# Side-chain replacements in a minibinder for a DUF86 protein

The surface this binder covers is mostly helical: a nonpolar patch of leucine, isoleucine, methionine and valine, bordered by charged residues and a loop that carries a tryptophan. It belongs to a DUF86 domain-containing protein from Actinomycetes.

Target sequence: MSRTPHELLGEAIAHLDALHRHLERGTIDDETVADAVSLRLASMIETLQRGATELTTDLFGDEWSVIWAMRNRIAHGYAWIDIATVRATVSEDLPAVEATLRALLEKTASDES

Starting binder sequence: MSEEAKKAIKAAVRKEAKKLEERIEEYKKEHPGAPKEQVEFNAALRTLMNLLGVILSIIIKNA

Computed backbone of the complex, before any changes:
Amino acid sequence: MSRTPHELLGEAIAHLDALHRHLERGTIDDETVADAVSLRLASMIETLQRGATELTTDLFGDEWSVIWAMRNRIAHGYAWIDIATVRATVSEDLPAVEATLRALLEKTASDES
Amino acid sequence: MSEEAKKAIKAAVRKEAKKLEERIEEYKKEHPGAPKEQVEFNAALRTLMNLLGVILSIIIKNA
């Protein structure tokens, strides 16, 4: 892997920045906006999962394969978006994830400088 | 990463894998007749977001 943890976090956060731009242009109740938000959520997860796999080899195997299959269900089931689920994810789950990602980004930038 | 953090992450993955099955059953009850793909997509999205929050929390504590 050629990316540092800081770079990986930056890529994940870039997907969240795009997600927020979509929500600035439209409402989560709009199917097109919900689709775009869902794609960005899945892309963020994929970026972090790929990076985590490279960093934590002990997670390769039974447990990690289940989580990878969850990610594949998101990618494969994209056409089956339930807007209520996406709305709940953005309002209830995402704030803590994003705050932690941004804190880690700043921490890794500080360690590198 | 410390061995303790690795163990905690592995435990969290195992726990959330079980929760996926629970969320699938809950979604089926709320959406009778929903296609398998719909059930799995929506359960997996919530489950992975929760797991991600847990994993990141462990990482920041050990960073």

The binder has 63 residues and two helices. Its second helix lays Leu48, Met49, Leu52 and Leu56 on the nonpolar patch and passes the target loop around Trp80, while its first runs past target Glu63 and Met70.

All structures and effects described here come from computational prediction, not measurement. Each candidate is compared with the incumbent, the best design so far. Replaced residues always belong to the binder, and the partners they touch belong to the target.

## Met1 to Ile and Ala17 to Arg

Met1, at the binder's tip, grazes target Thr56, and Ala17 in the first helix grazes Val66 and Met70. With both replaced, predicted affinity is essentially unchanged, so the incumbent stays. Ile1 brushes Asp58 and Arg17 rests on Val66, peripheral contacts that probably add little.

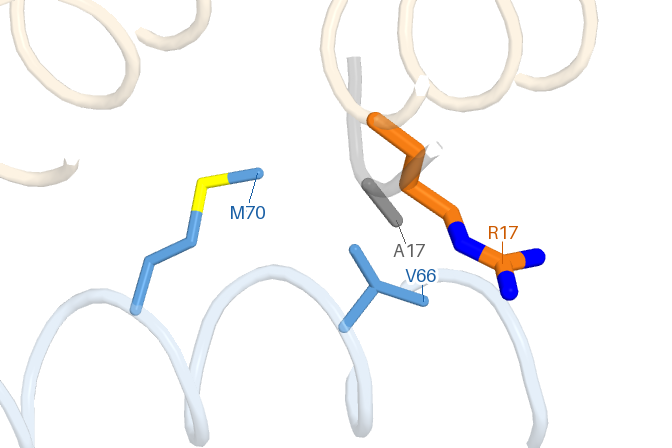
Ala17 to Arg, with the old side chain gray, the new one orange, and target Val66 and Met70 blue. These views use one predicted model apiece and draw its polar contacts as dashes; the text counts only contacts that most of the models share.

## Glu16 to Arg and Phe41 to Gln

Glu16 in the first helix only skims target Met70, while Phe41 in the second lies against Ile74, Gly77, Tyr78 and Ile81. The pair is expected to enhance affinity greatly, and this candidate becomes the incumbent. Arg16 remains marginal, whereas Gln41 hydrogen-bonds to the backbone of Gly77 and Trp80. A better fit against the loop is plausible, though neither replacement is tested alone.

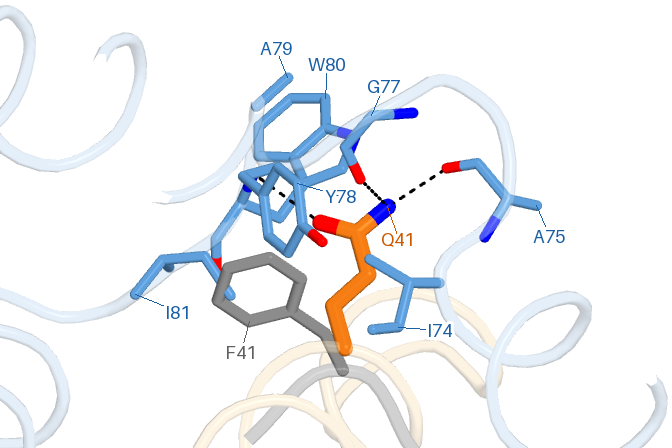
Phe41 to Gln beside target Ile74, Gly77, Tyr78, Trp80 and Ile81.

## Arg14 to Asn and Tyr27 to Asn

In the first helix, Arg14 forms a salt bridge with target Glu63, and Tyr27 hydrogen-bonds to Asp82. Predicted affinity is lower for this candidate. Neither asparagine keeps a steady hold on the target, probably because the side chain is too short.

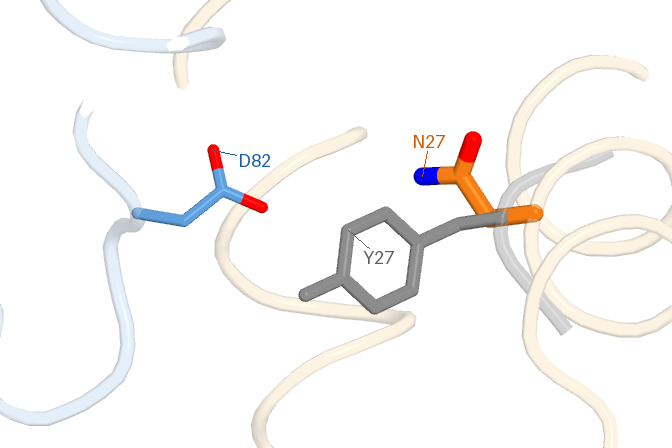
Tyr27 to Asn near target Asp82.

## Ala44 to Trp and Leu51 to Trp

Midway along the second helix, Ala44 touches target Ile74 and Leu51 touches Met70. These replacements are expected to reduce affinity sharply. Trp44 reaches Met70 and Ile74, but Trp51 finds no lasting partner, and binder Val13 and Leu20 lose contacts. The bulky rings may shift the way the helices sit.

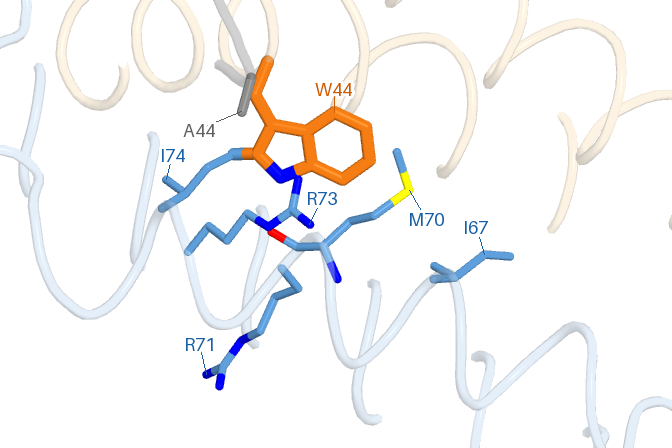
Ala44 to Trp among target Met70, Arg73 and Ile74.

## Tyr27 to Lys and Gln41 to Phe

Tyr27 hydrogen-bonds to target Asp82, and Gln41 to the backbone of the same loop. Predicted affinity is much lower after the change. Lys27 scarcely reaches Asp82 despite its complementary charge, Phe41 cannot form the glutamine's bonds, and binder Asn42 loses its bond to Trp80. Disturbing the loop contacts from two directions likely accounts for the loss.

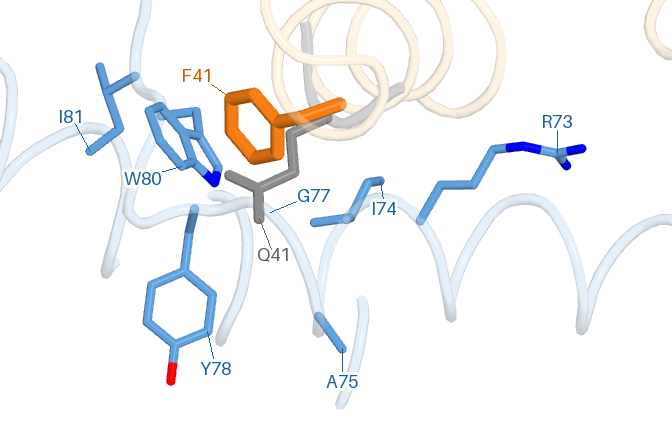
Gln41 to Phe against target Ile74, Gly77, Tyr78 and Ile81.

## Gln41 to Met and Asn50 to Arg

Gln41 bonds to the backbone of target Gly77 and Trp80, while Asn50, farther along the second helix, just reaches Asp93. This pair is expected to reduce affinity. Arg50 gains a salt bridge with Asp93, but Met41 meets the loop without hydrogen bonds, and binder Glu21 loses its bridge to Arg73. Either replacement could be responsible.

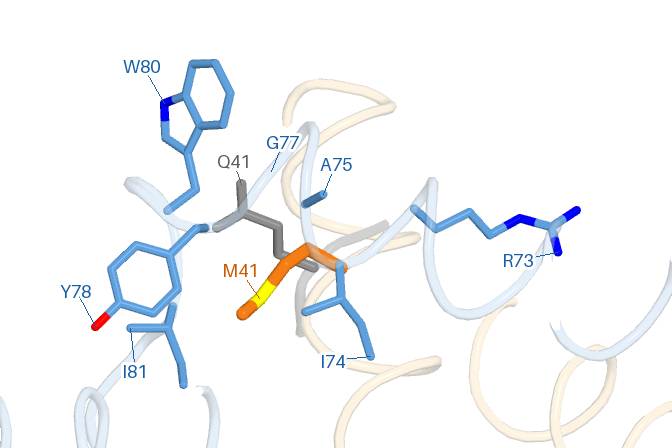
Gln41 to Met beside target Ile74, Gly77, Tyr78 and Ile81.

## Asn50 to Gln and Ile60 to Leu

Asn50 has only faint contact with target Asp93, and Ile60, near the binder's end, sits against Thr100, Ala103 and Leu104. Predicted affinity is higher, and both replacements are carried forward. Gln50, longer by one carbon, hydrogen-bonds to Asp93, while Leu60 keeps the same partners. The added reach may help, as may leucine's greater preference for helices.

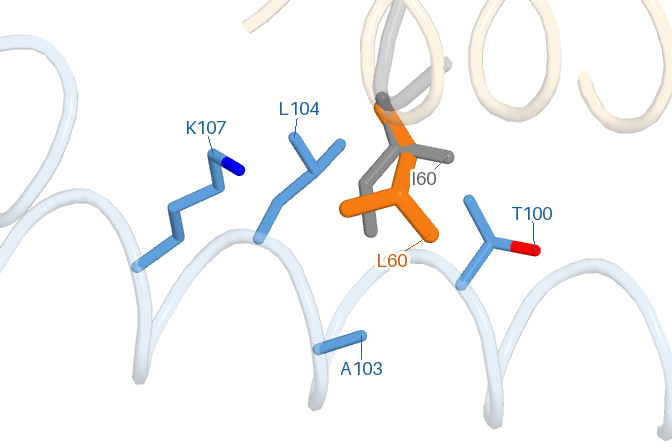
Ile60 to Leu beside target Thr100, Ala103, Leu104 and Lys107.

## Leu20 to Trp and Gln41 to Tyr

Leu20 in the first helix leans on target Arg73, and Gln41 now bonds to the backbone of Gly77, Ala79 and Trp80. The candidate's predicted affinity is comparable to that of the incumbent, which remains. Tyr41 covers the loop without those bonds, and Trp20 spreads across Val66, Ala69, Met70 and Arg73. A gain at one site may offset a loss at the other, or both may be neutral.

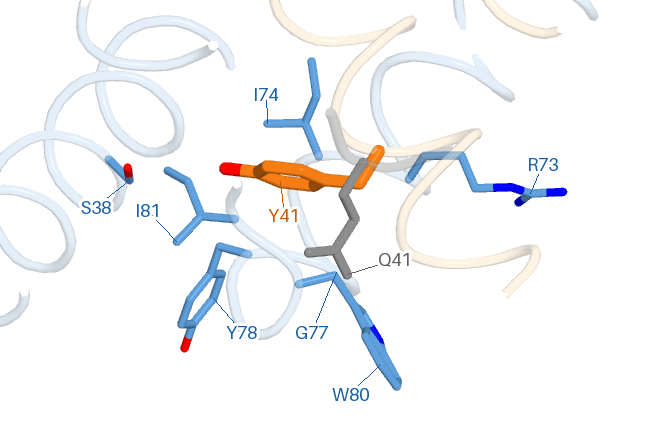
Gln41 to Tyr among target Ile74, Gly77, Tyr78, Trp80 and Ile81.

## Val13 to Leu and Asn42 to Ile

Val13 in the first helix touches target Glu63, Val66 and Ile67. Asn42 in the second hydrogen-bonds to Thr85 and to the backbone of Trp80 and Asp82. Replacing both is expected to reduce affinity greatly. Leu13 meets Glu63, Trp64 and Ile67, but Ile42 merely touches Thr85, and binder Tyr27 loses Asp82. The likeliest cause is that a nonpolar side chain cannot sustain the asparagine's network.

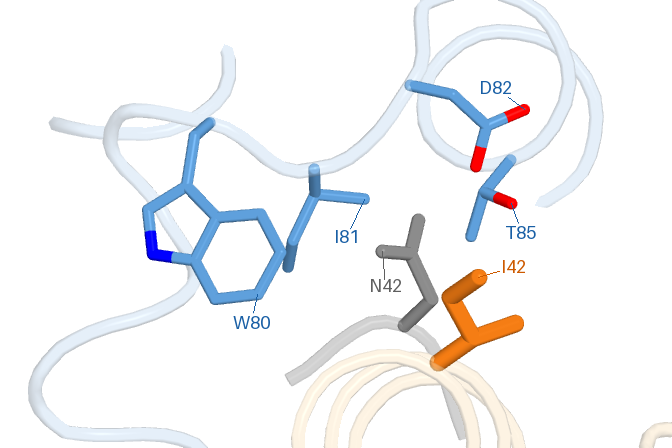
Asn42 to Ile beside target Trp80, Ile81, Asp82 and Thr85.

## Arg14 to Asn and Glu40 to Asp

Arg14 pairs with target Glu63, and Glu40, early in the second helix, lies against Arg73. Predicted affinity holds about level, and neither replacement is kept. Asn14 lets go of the target while Asp40 forms a salt bridge with Arg73. Either one bridge compensates for the other, or Arg14 matters little, which would implicate Tyr27 in the earlier loss with two asparagines.

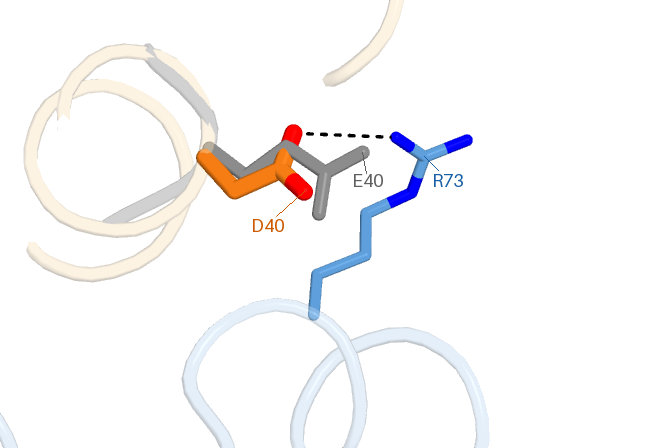
Glu40 to Asp next to target Arg73.

## Glu37 to His and Leu45 to Phe

In the second helix, Glu37 skims target Trp80, and Leu45 nestles among Tyr78, Ile81, Thr85 and Thr89. Here predicted affinity is lower. His37 hydrogen-bonds to Trp80 and Phe45 additionally reaches Leu41, yet binder Asn42, Met49 and Leu52 lose some packing. The larger ring may be displacing its neighbours.

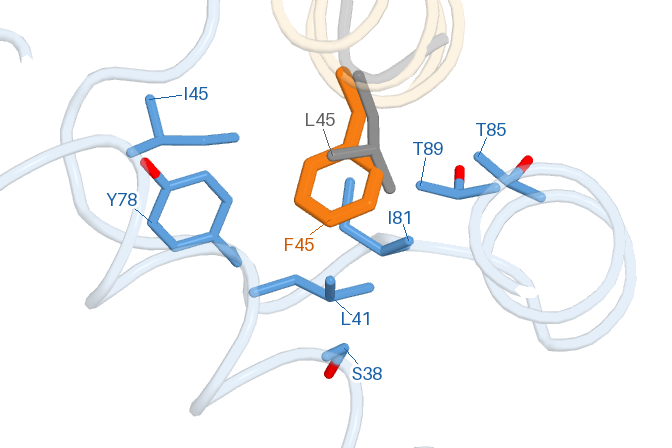
Leu45 to Phe among target Leu41, Tyr78, Ile81, Thr85 and Thr89.

## Gln41 to Ala and Arg46 to Gln

Gln41 bonds to the target loop, and Arg46, on the same helix, forms salt bridges with Glu92 and Asp93. The pair is expected to leave affinity about the same, so the incumbent stands. Ala41 touches only Gly77 and Ile81, Gln46 hydrogen-bonds to Asp93, and binder Glu40 gains a bridge to Arg73. The loop bonds from position 41 therefore appear dispensable.

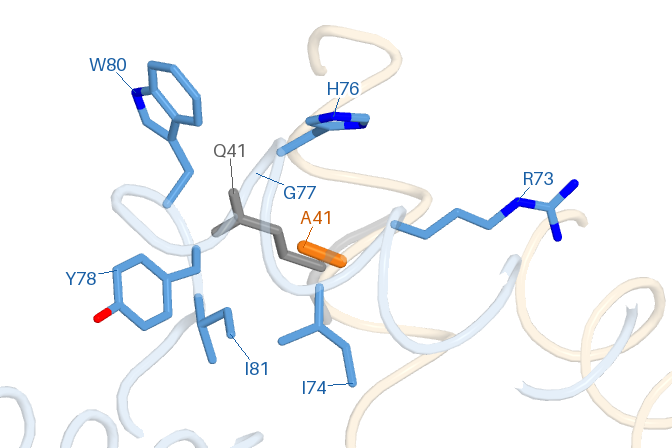
Gln41 to Ala near target Gly77, Trp80 and Ile81.

## Asn42 to Thr and Ala44 to Ser

Asn42 links target Trp80, Asp82 and Thr85, while Ala44 now lightly touches Met70, Arg73 and Ile74. These replacements are expected to reduce affinity. Ser44 rests on Ile74, and Thr42 keeps the backbone bond to Asp82 but loses the bonds to Trp80 and Thr85. A hydroxyl probably does only part of the amide's job.

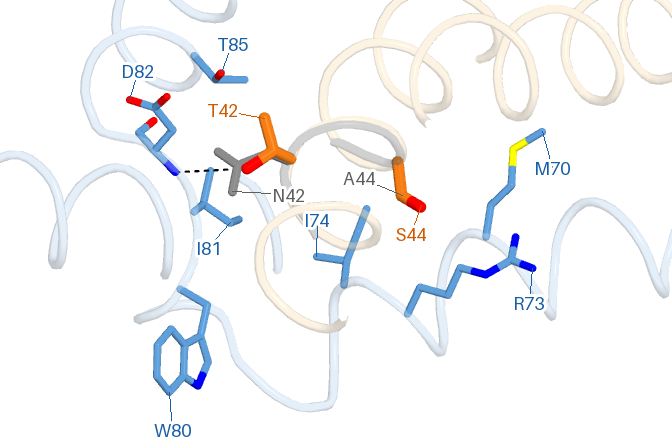
Asn42 to Thr and Ala44 to Ser with target Ile74, Trp80, Asp82 and Thr85.

## Gln41 to Phe and Leu60 to Ile

Gln41 engages the target loop's backbone, and Leu60 meets Thr100, Ala103 and Leu104. With both returned to their starting residues, predicted affinity is lower. Ile60 keeps the same partners, but Phe41 lies on the loop without hydrogen bonds, and binder Asn42 and Leu45 lose contact with Ile81. Phenylalanine may fit less well, although position 60 could contribute.

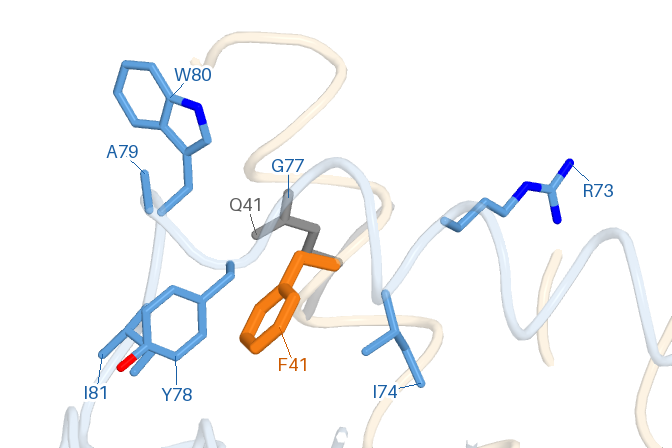
Gln41 to Phe near target Ile74, Gly77, Tyr78 and Ile81.

## Val13 to Tyr and Gln41 to Phe

Val13 sits against target Glu63, Val66 and Ile67, and Gln41 against the loop. Predicted affinity is far lower for this candidate. Tyr13 keeps those partners and adds a bond to the Glu63 backbone, Phe41 forgoes the loop bonds, and binder Lys10 loses Glu63. Because the drop exceeds the previous one, bulk at position 13 may carry its own cost.

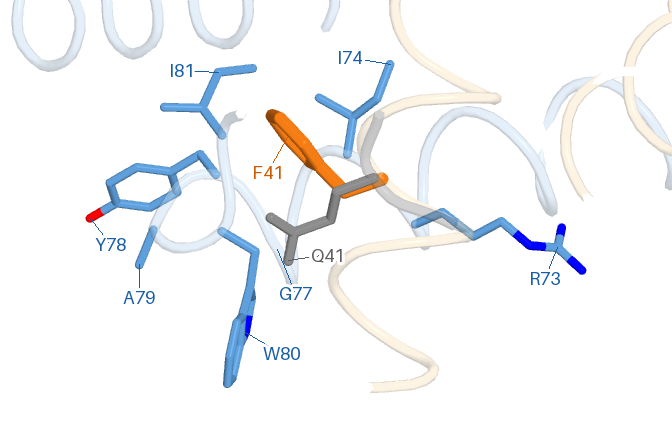
Gln41 to Phe alongside target Ile74, Tyr78, Trp80 and Ile81.

## Lys10 to Arg and Gln41 to Ala

Lys10 in the first helix touches target Glu63, and Gln41 bonds to Gly77, Ala79 and Trp80. The pair is expected to enhance affinity, making this candidate the incumbent. Arg10 hydrogen-bonds to the backbone of Asp58 and Leu59 and meets Phe60, while binder Lys6 gains a salt bridge with Asp58. Ala41 tucks against Gly77 and Ile81. Both arginine's reach and alanine's compact, helix-favoring shape could contribute.

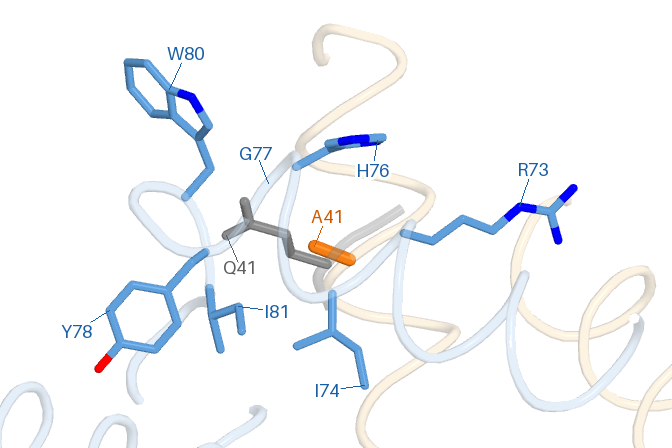
Gln41 to Ala facing target Gly77, Trp80 and Ile81.

## Asn42 to Tyr and Ile59 to Phe

Asn42 still bonds to target Trp80, Asp82 and Thr85, and Ile59, late in the second helix, touches Leu104. Predicted affinity is lower with these replacements. Phe59 adds contact with target Leu59, but Tyr42 only rests on Thr85. As with isoleucine and threonine there, the broken hydrogen-bond network is the likely cost.

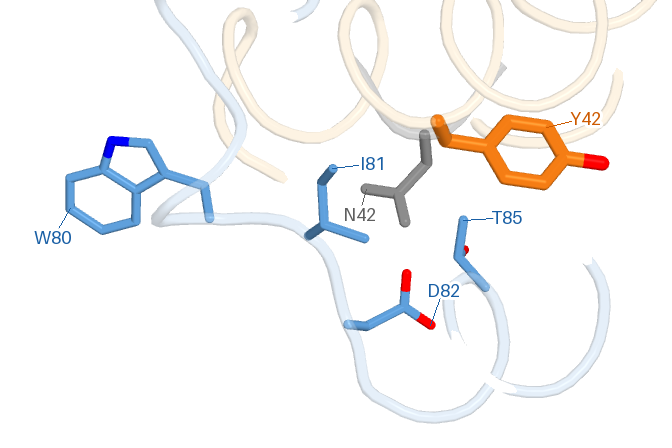
Asn42 to Tyr beside target Trp80, Ile81, Asp82 and Thr85.

## Lys6 to Arg and Arg10 to Lys

Lys6 forms a salt bridge with target Asp58, and Arg10 bonds to the backbone of Asp58 and Leu59. Swapping them leaves predicted affinity much the same, and the incumbent is retained. Arg6 only brushes the target, and Lys10 touches just Glu63. The contacts do not explain this tolerance, which cautions against crediting Arg10 alone for the earlier gain.

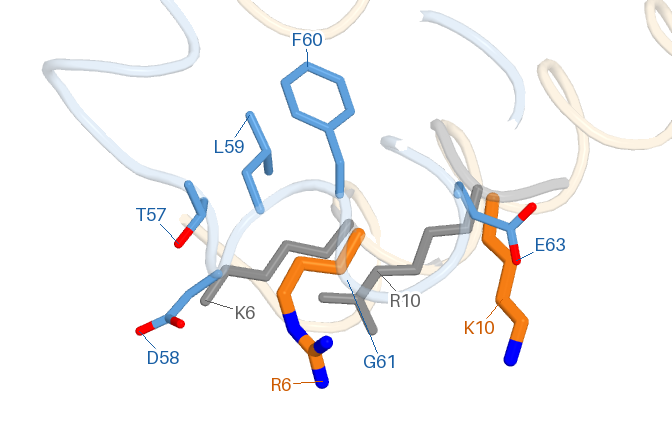
Lys6 to Arg and Arg10 to Lys near target Asp58, Leu59, Phe60 and Glu63.

## The resulting design

The best design overall is the candidate that introduces Lys10 to Arg and Gln41 to Ala. It also carries Glu16 to Arg, Asn50 to Gln and Ile60 to Leu. Its predicted affinity is much higher than that of the starting binder, and its interface is modelled with confidence.

Final binder sequence: MSEEAKKAIRAAVRKRAKKLEERIEEYKKEHPGAPKEQVEANAALRTLMQLLGVILSIILKNA

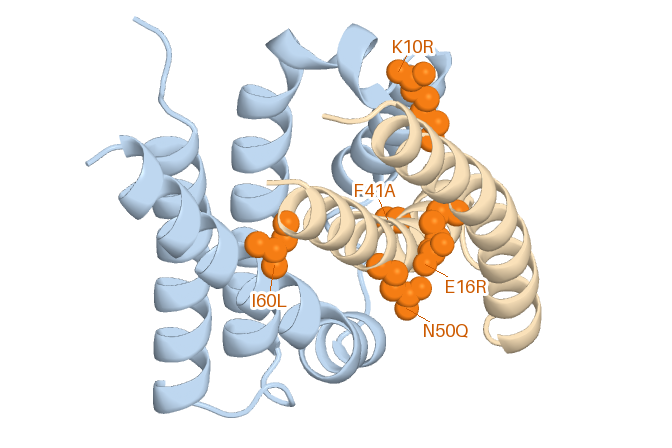
The whole final complex, with the target pale blue, the binder pale orange, and side chains that differ from the start as orange spheres.

## What this target wants from a binder

The predictions favor a helix that presents aliphatic side chains and methionine to the nonpolar patch and its borders, through binder Leu45, Leu48, Met49, Leu52, Leu56 and Leu60. Most of these are never varied, so their importance is inferred from contacts.

At the target loop, the clearest preference is for binder Asn42, whose amide can both donate and accept hydrogen bonds, supported by Tyr27 reaching target Asp82. Every candidate that replaces either has lower predicted affinity. Binder position 41 does well with alanine or glutamine. Candidates with phenylalanine or methionine there fare worse, although tyrosine is tolerated alongside Trp20, so size alone is not the rule.

Around the rim, the favored design places binder Gln50 by target Asp93 and basic residues by target Asp58, Glu63 and Glu92, but individual salt bridges seem negotiable. The predictions discourage added bulk at binder positions 13, 44, 45 and 51, with the caveat that each is enlarged only alongside another replacement. New contacts seem to be worth little when they come at the expense of the existing fit.